# Side-chain substitutions in a minibinder for the 2-oxoglutarate oxidoreductase delta subunit

The binder covers a surface of helices and loops where leucine, methionine, proline and phenylalanine lie among a few charged residues. This surface belongs to the delta subunit of 2-oxoglutarate oxidoreductase from Thermococci, and the binder is a helical protein of 92 residues.

Target sequence: MANVEVKKDNYLAVGKTEAVEISVDTFLCKGCGICVEMCPRKVFEWSQELSEKGVHYPVPVHADKCVKCKLCELLCPDFAIAVKW

Starting binder: SEMERVLREFLASPAFRRMAERNLGRFERILERLRRIARERGGASRRLRRYILKHETMIEIFDIVIRYPDDDDAMDLALRKFMDLIDVLENQ

The two are predicted to dock like this:
């Protein structure tokens, strides 16, 4: 099961399981959608709210589906995503 | 592994190739900016070196999947480059 938290004061959206932690820096993210589109396990959903940049950002709601491929981290042009385990 | 199998199929997919085509120029511009920062500072921090390596490697992978989309050896090379990048970043 994934523990999901949006920390607006720290500009962070986090999905965490015992096996993996996925974070999105909502200050850096420009909402391009590459990670949402390309994740082969559909880990991300768009946020309901807008970030400080006025865009919806990816939230790693389904972190329990992550296979740790790092596609999202390595594809993000804004360096906003980290996957750790 | 499951991760490698999932990644191999995805790198070879038309969707990944289309994304690579759309974004190759953006990645190249970002890399040039990162390299310029390193030159202006007389060197690169650990974080900047990681960002440069990431973009260099992803550009190579994009180029492979754009130019050789139906070449199994090319897709195996792309996967190897991706896996090597993960290993380097996880061990630093």
């Amino acid at each position: 099961m994934a523990n999901v938290e949006v920390k607006k004061d720290n500009y962070l959206a986090v999905g965490k399981t015992e096996a993996v932690e996925i974070s999105v820096d909502t200050f850096l993210c420009k909402g391009c959608g590459i990670c949402v589109e390309m994740c082969p396990r559909k880990v991300f959903e768009w946020s309901q709210e807008l970030s400080e940049k006025g865009v919806h950002y990816p939230v790693p709601v389904h972190a329990d589906k992550c296979v740790k491929c790092k596609l999202c981290e390595l594809l993000c042009p804004d360096f906003a995503i980290a996957v750790k385990w | 592994s499951e991760m490698e199998r999932v990644l191999r199929e995805f790198l070879a997919s038309p969707a990944f190739r289309r994304m690579a085509e759309r974004n190759l120029g953006r990645f190249e511009r970002i890399l040039e900016r990162l390299r310029r920062i390193a030159r202006e500072r007389g060197g690169a921090s650990r974080r900047l070196r990681r960002y440069i390596l990431k973009h260099e490697t992803m550009i190579e992978i994009f180029d492979i999947v754009i130019r050789y989309p139906d070449d199994d050896d090319a897709m195996d090379l792309a996967l190897r480059k991706f896996m090597d990048l993960i290993d380097v970043l996880e061990n630093q």

All structures and outcomes here are computed predictions, not measurements.

## Design 1: Phe10Glu, Ile30His, Lys54Trp

Q: Is this variant predicted to be a poorer binder than the starting design?

A: No, it is a better binder in the prediction, and becomes the running best. In helix 3, Trp54 keeps lysine's contact with target Leu74, adds Phe79, and shifts a backbone hydrogen bond from Cys76 to Leu74. Glu10 in helix 1 retains target Leu71 but loses Met38 and Pro40, while His30 in helix 2 retains target Pro77 but loses Phe79. This comparison alone cannot apportion the credit.

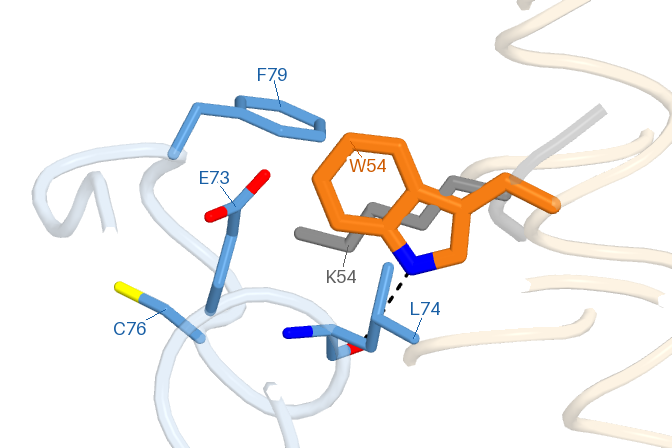
Lys54Trp beside target Glu73, Leu74, Cys76 and Phe79, with the old side chain gray, the new one orange and target residues blue. Throughout, dashed lines are the polar contacts of just the one model drawn; the description keeps to bonds found in a majority of the models.

## Design 2: Met3Trp, Leu7Met, Trp54Lys

Q: Are these substitutions likely to harm predicted binding?

A: Yes, they are likely harmful. In helix 1, Trp3 loses target Val67, although Met7 meets Leu71 more fully. Lys54 hydrogen-bonds to the target backbone at Glu73 and Cys76. The bulky ring at position 3 may fit poorly, but its effect is not isolated.

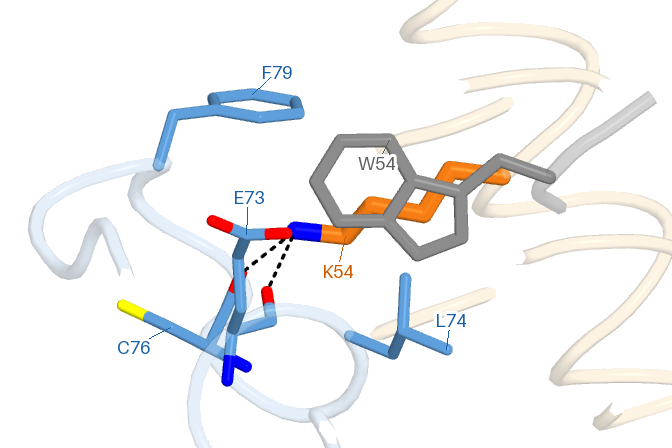
Trp54Lys beside target Glu73, Leu74, Cys76 and Phe79.

## Design 3: Phe16His, Phe82Met

Q: Does this pair render the binder less effective in the model?

A: Yes, far less effective, with no reliable placement on the target. Phe16 in helix 2 covers target Met38 and Leu75, and Phe82 in helix 4 covers target Leu71 and Leu74. A polar ring or a flexible chain may serve these hydrophobic patches less well.

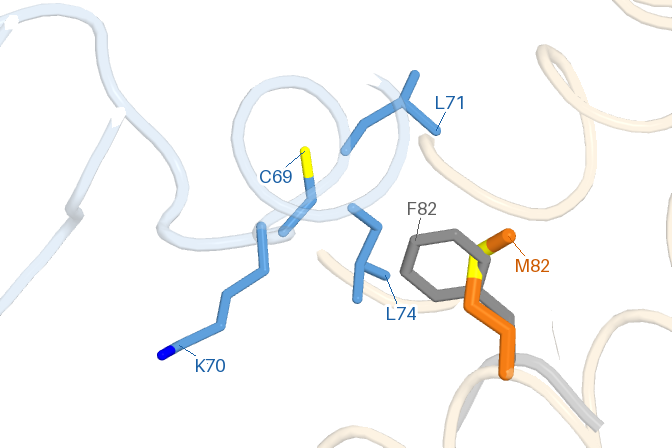
Phe82Met near target Cys69, Lys70, Leu71 and Leu74.

## Design 4: Phe16Trp, Glu90Trp

Q: Which word fits this variant's predicted binding: stronger or weaker?

A: Weaker, by a wide margin, and its position on the target is uncertain. Glu90Trp removes the helix 4 charge that pairs with target Lys70, while Trp16 may crowd the space beside target Met38 and Leu75. Either could be responsible.

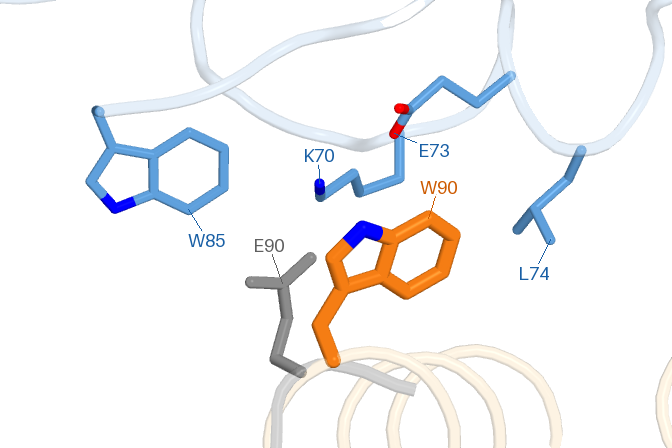
Glu90Trp near target Lys70, Glu73, Leu74 and Trp85.

## Design 5: Glu2Tyr, Met3Leu, Phe82Ile

Q: How does this variant stack up against the running best on predicted binding?

A: Far behind it. Tyr2 gives up the salt bridge to target Arg41, Leu3 loses target Val67, and Ile82 keeps target Leu74 but not Leu71. The losses in charge pairing and packing plausibly add up.

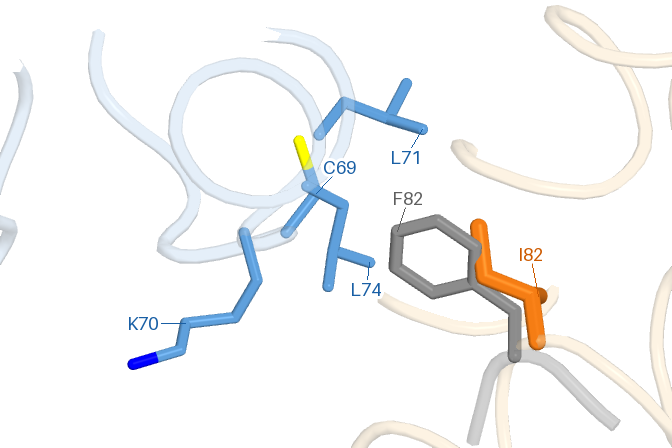
Phe82Ile beside target Cys69, Lys70, Leu71 and Leu74.

## Design 6: Leu7Phe, Glu10Asp

Q: Is this variant expected to be a poorer binder than the running best?

A: Yes, much poorer, and the model cannot settle on a complex. In the running best, Leu7 grazes target Leu71 and Glu10 rests against it. Phenylalanine may be too bulky there, or aspartate too short.

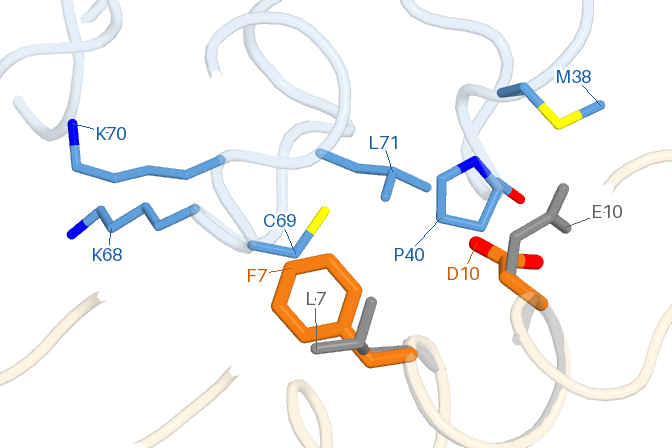
Glu10Asp and Leu7Phe, overlaid on the earlier pose, near target Met38, Pro40, Cys69 and Leu71.

## Design 7: Met3Leu, Glu10Val, Phe16Val

Q: Is this combination likely to harm modelled binding?

A: Yes, it is likely very harmful. Val10 gains target Pro40, but the small Val16 no longer reaches target Leu75. Binder positions 2, 3 and 6 all lose target Val67, suggesting that the start of helix 1 loosens.

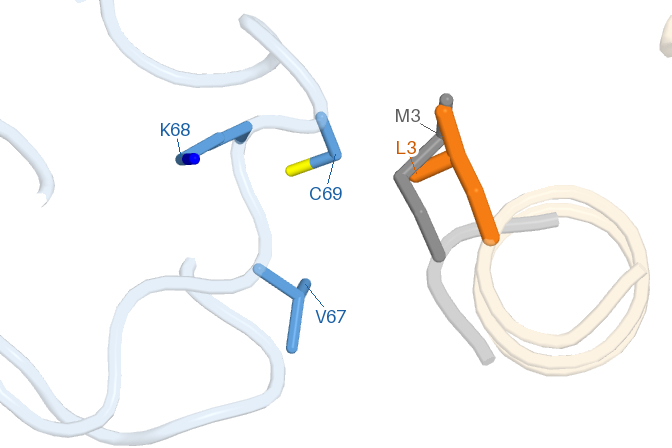
Met3Leu beside target Val67, Lys68 and Cys69.

## Design 8: Met3Trp, Trp54Phe

Q: Are these substitutions predicted to make the binder less effective?

A: Yes, much less effective, with no dependable bound structure. Phenylalanine lacks the ring NH that lets Trp54 donate a hydrogen bond, and Trp3 may fit target Val67 and Cys69 less readily than flexible methionine. Their effects cannot be separated.

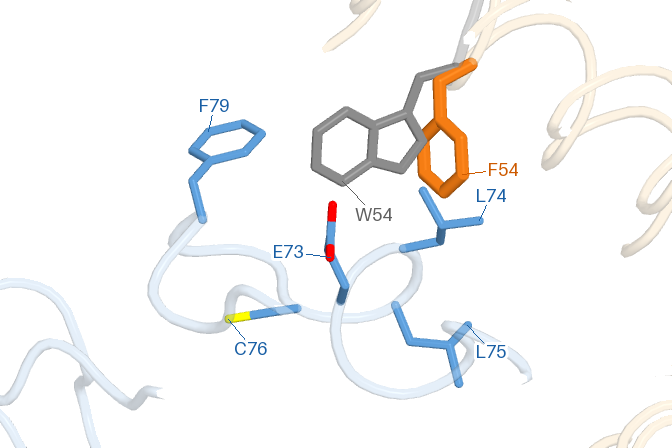
Trp54Phe, overlaid on the earlier pose, near target Leu74, Leu75, Cys76 and Phe79.

## Design 9: His30Ile, Trp54Lys

Q: Stronger or weaker: which describes this variant's computed binding?

A: Stronger, and it becomes the running best. Ile30 keeps target Pro77, and Lys54 hydrogen-bonds to the target backbone at Glu73 and Cys76 instead of Leu74. Binder Met58 also regains target Leu74.

Both substitutions restore starting residues, leaving only Phe10Glu. That substitution therefore improves on the start by itself, although its reduced packing does not explain why.

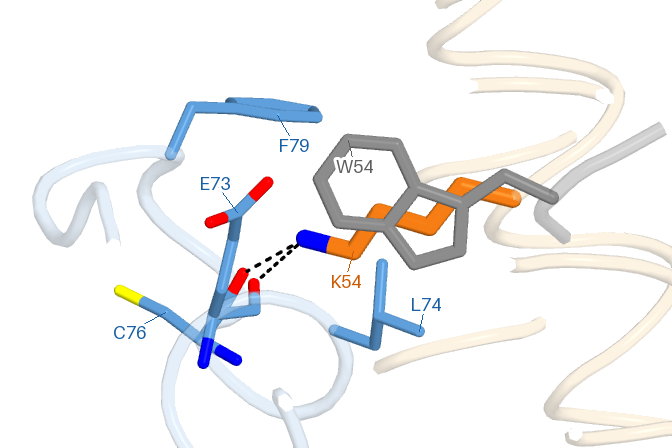
Trp54Lys with target Glu73, Leu74, Cys76 and Phe79.

## Design 10: Met3Leu, Phe16Tyr, Phe62Glu

Q: How does this variant compare with the running best on expected binding?

A: It falls far behind, with no trustworthy placement. Phe16 and helix 3's Phe62 both lie against target Leu75 in the running best. Bringing a hydroxyl and a negative charge to that greasy side chain is probably costly.

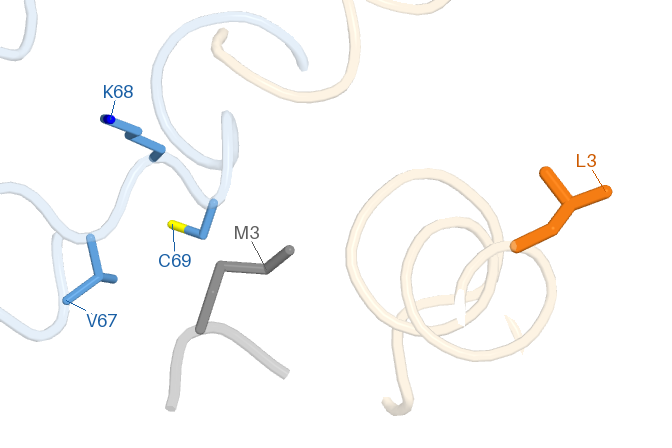
Met3Leu, overlaid on the earlier pose, near target Val67, Lys68 and Cys69.

## Design 11: Met19Lys, His55Tyr, Ile86Gln

Q: Is this variant modelled as a poorer binder than the running best?

A: Yes, a far poorer one. Lys19, Tyr55 and Gln86 hydrogen-bond to the target backbone at Glu37, Leu75 and Cys69, respectively. However, position 19 in helix 2 loses target Ile34 and Leu75, position 55 in helix 3 loses Phe79, and position 86 in helix 4 loses Lys70. The new bonds apparently cannot repay the lost packing.

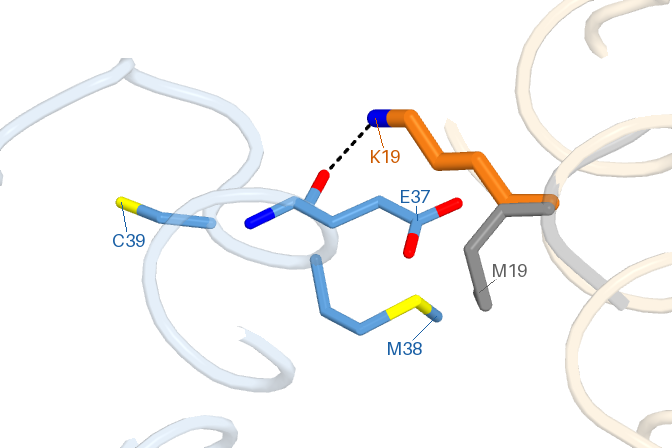
Met19Lys near target Glu37, Met38 and Cys39, with the old binder overlaid on the new pose.

## Design 12: Glu10Met, Lys54Arg

Q: Is this pair likely to harm predicted binding?

A: No, it is likely neutral, and the running best stays. Met10 trades target Leu71 for Met38 and Pro40. Arg54 preserves lysine's charge and backbone bonds while adding target Phe79. Contacts lost elsewhere, with target Val67 and Lys70, may offset the gains.

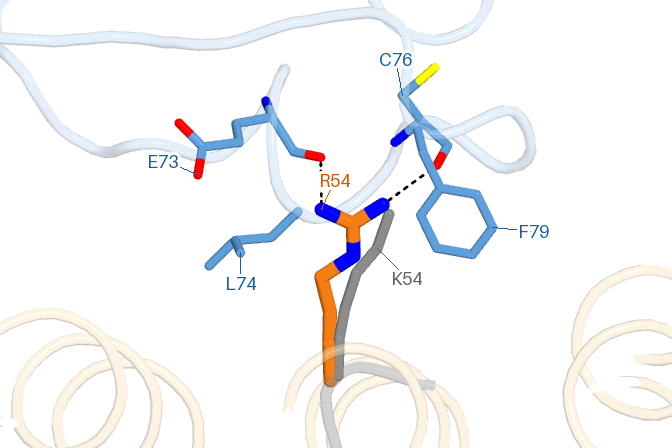
Lys54Arg beside target Glu73, Leu74, Cys76 and Phe79.

## Design 13: Glu10Met, Lys54Met, Phe82His

Q: Do these substitutions render the binder less effective in the prediction?

A: No, more effective, and all three are carried forward. Met10 again covers target Met38 and Pro40. Met54 stays against target Leu74 without lysine's hydrogen bonds. His82 loses target Lys70 but keeps Leu71 and Leu74 and hydrogen-bonds to the Cys69 backbone, while binder Ile86 gains target Cys69 and Trp85. A ring that both packs and bonds may suit this spot, though no design tests it alone.

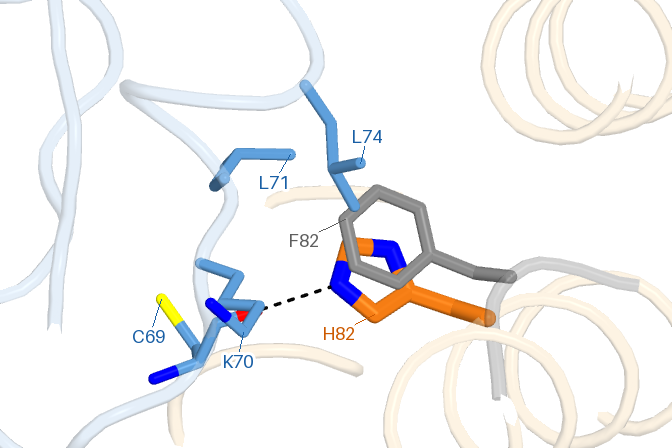
Phe82His beside target Cys69, Lys70, Leu71 and Leu74.

## Design 14: Phe16His, Asn23Arg, Glu90Asp

Q: Is this variant's predicted binding stronger or weaker?

A: Much weaker, and the bound arrangement is unresolved. His16 brings polarity to target Met38 and Leu75, Arg23 adds bulk where asparagine only brushes target Ile34, and the shorter Asp90 may struggle to reach target Lys70. Any of these could contribute.

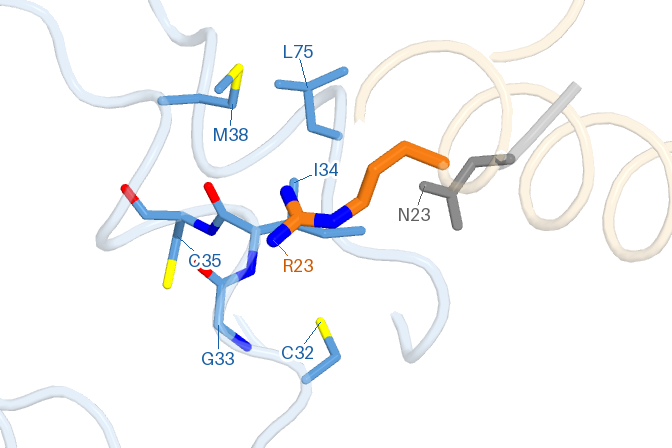
Asn23Arg, overlaid on the earlier pose, near target Ile34, Cys35, Met38 and Leu75.

## Design 15: Met3Leu, Ala15Leu

Q: Where does this variant stand against the running best on computed binding?

A: Roughly level, so it is not kept. Leu3 holds both target Val67 and Cys69 here, suggesting that it need not be the cause of earlier setbacks. Leu15 in helix 2 meets target Glu37 and Met38 more fully than alanine, with no net benefit for the pair.

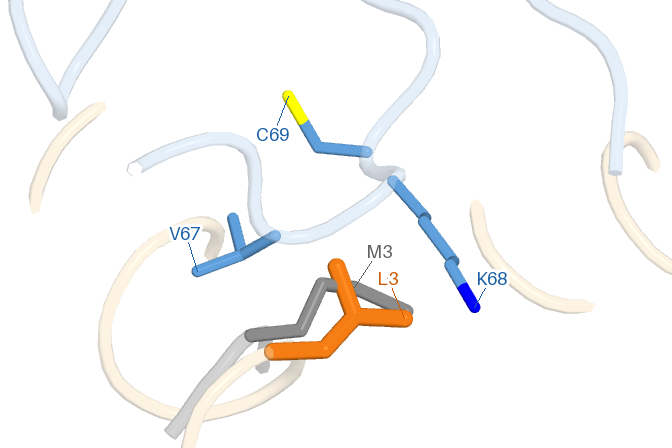
Met3Leu with target Val67, Lys68 and Cys69.

## Design 16: Asn23Leu, Phe27Glu, Ile30Leu

Q: Is this variant predicted to bind more poorly than the running best?

A: Yes, more poorly. Along helix 2, Leu23 settles against target Ile34, but Glu27 loses target Leu75, and Leu30 leaves target Pro77 and only skims Phe79. Uncovering this hydrophobic stretch probably outweighs the gain.

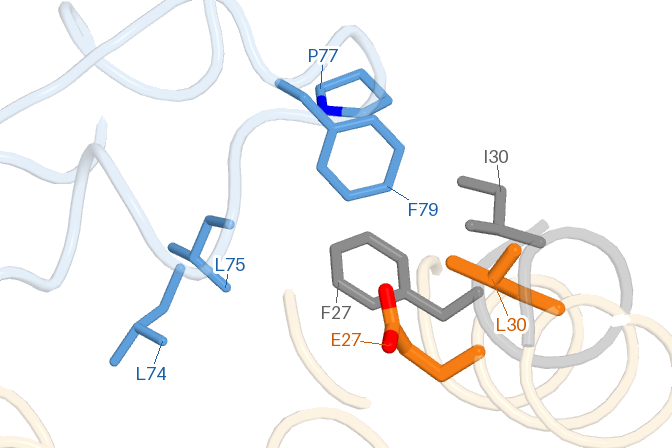
Ile30Leu and Phe27Glu near target Leu74, Leu75, Pro77 and Phe79.

## What this target wants from a binder

Design 13 is the overall best, with predicted binding far better than the start, from which it differs by Phe10Met, Lys54Met and Phe82His.

Final sequence: SEMERVLREMLASPAFRRMAERNLGRFERILERLRRIARERGGASRRLRRYILMHETMIEIFDIVIRYPDDDDAMDLALRKHMDLIDVLENQ

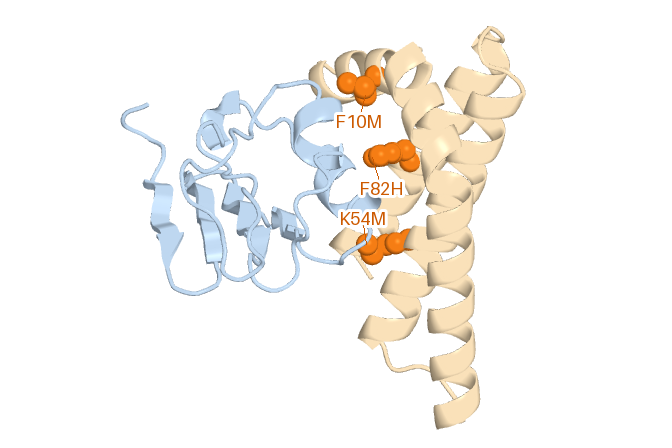
The final complex, with the target pale blue, the binder pale orange and side chains that differ from the start as orange spheres.

The predictions favor hydrophobic cover for target Leu75, supplied by binder Phe16, Met19, Phe27, Met58 and Phe62. Beside it, binder Ile30 meets target Pro77, and binder Leu34, Tyr51 and His55 meet Phe79. Glutamates at binder positions 2 and 90 pair with target Arg41 and Lys70.

The favored combination places methionines at binder positions 10 and 54 and a hydrogen-bonding histidine at 82. Glutamate also serves at 10, as do several long side chains at 54, and position 3 accepts methionine or leucine.

The predictions disfavor variants that replace Phe16 or either salt-bridging glutamate, put tryptophan at 3, or bring charge to 19, 27 or 62. Each of those substitutions comes with others, so these warnings are inferences from patterns.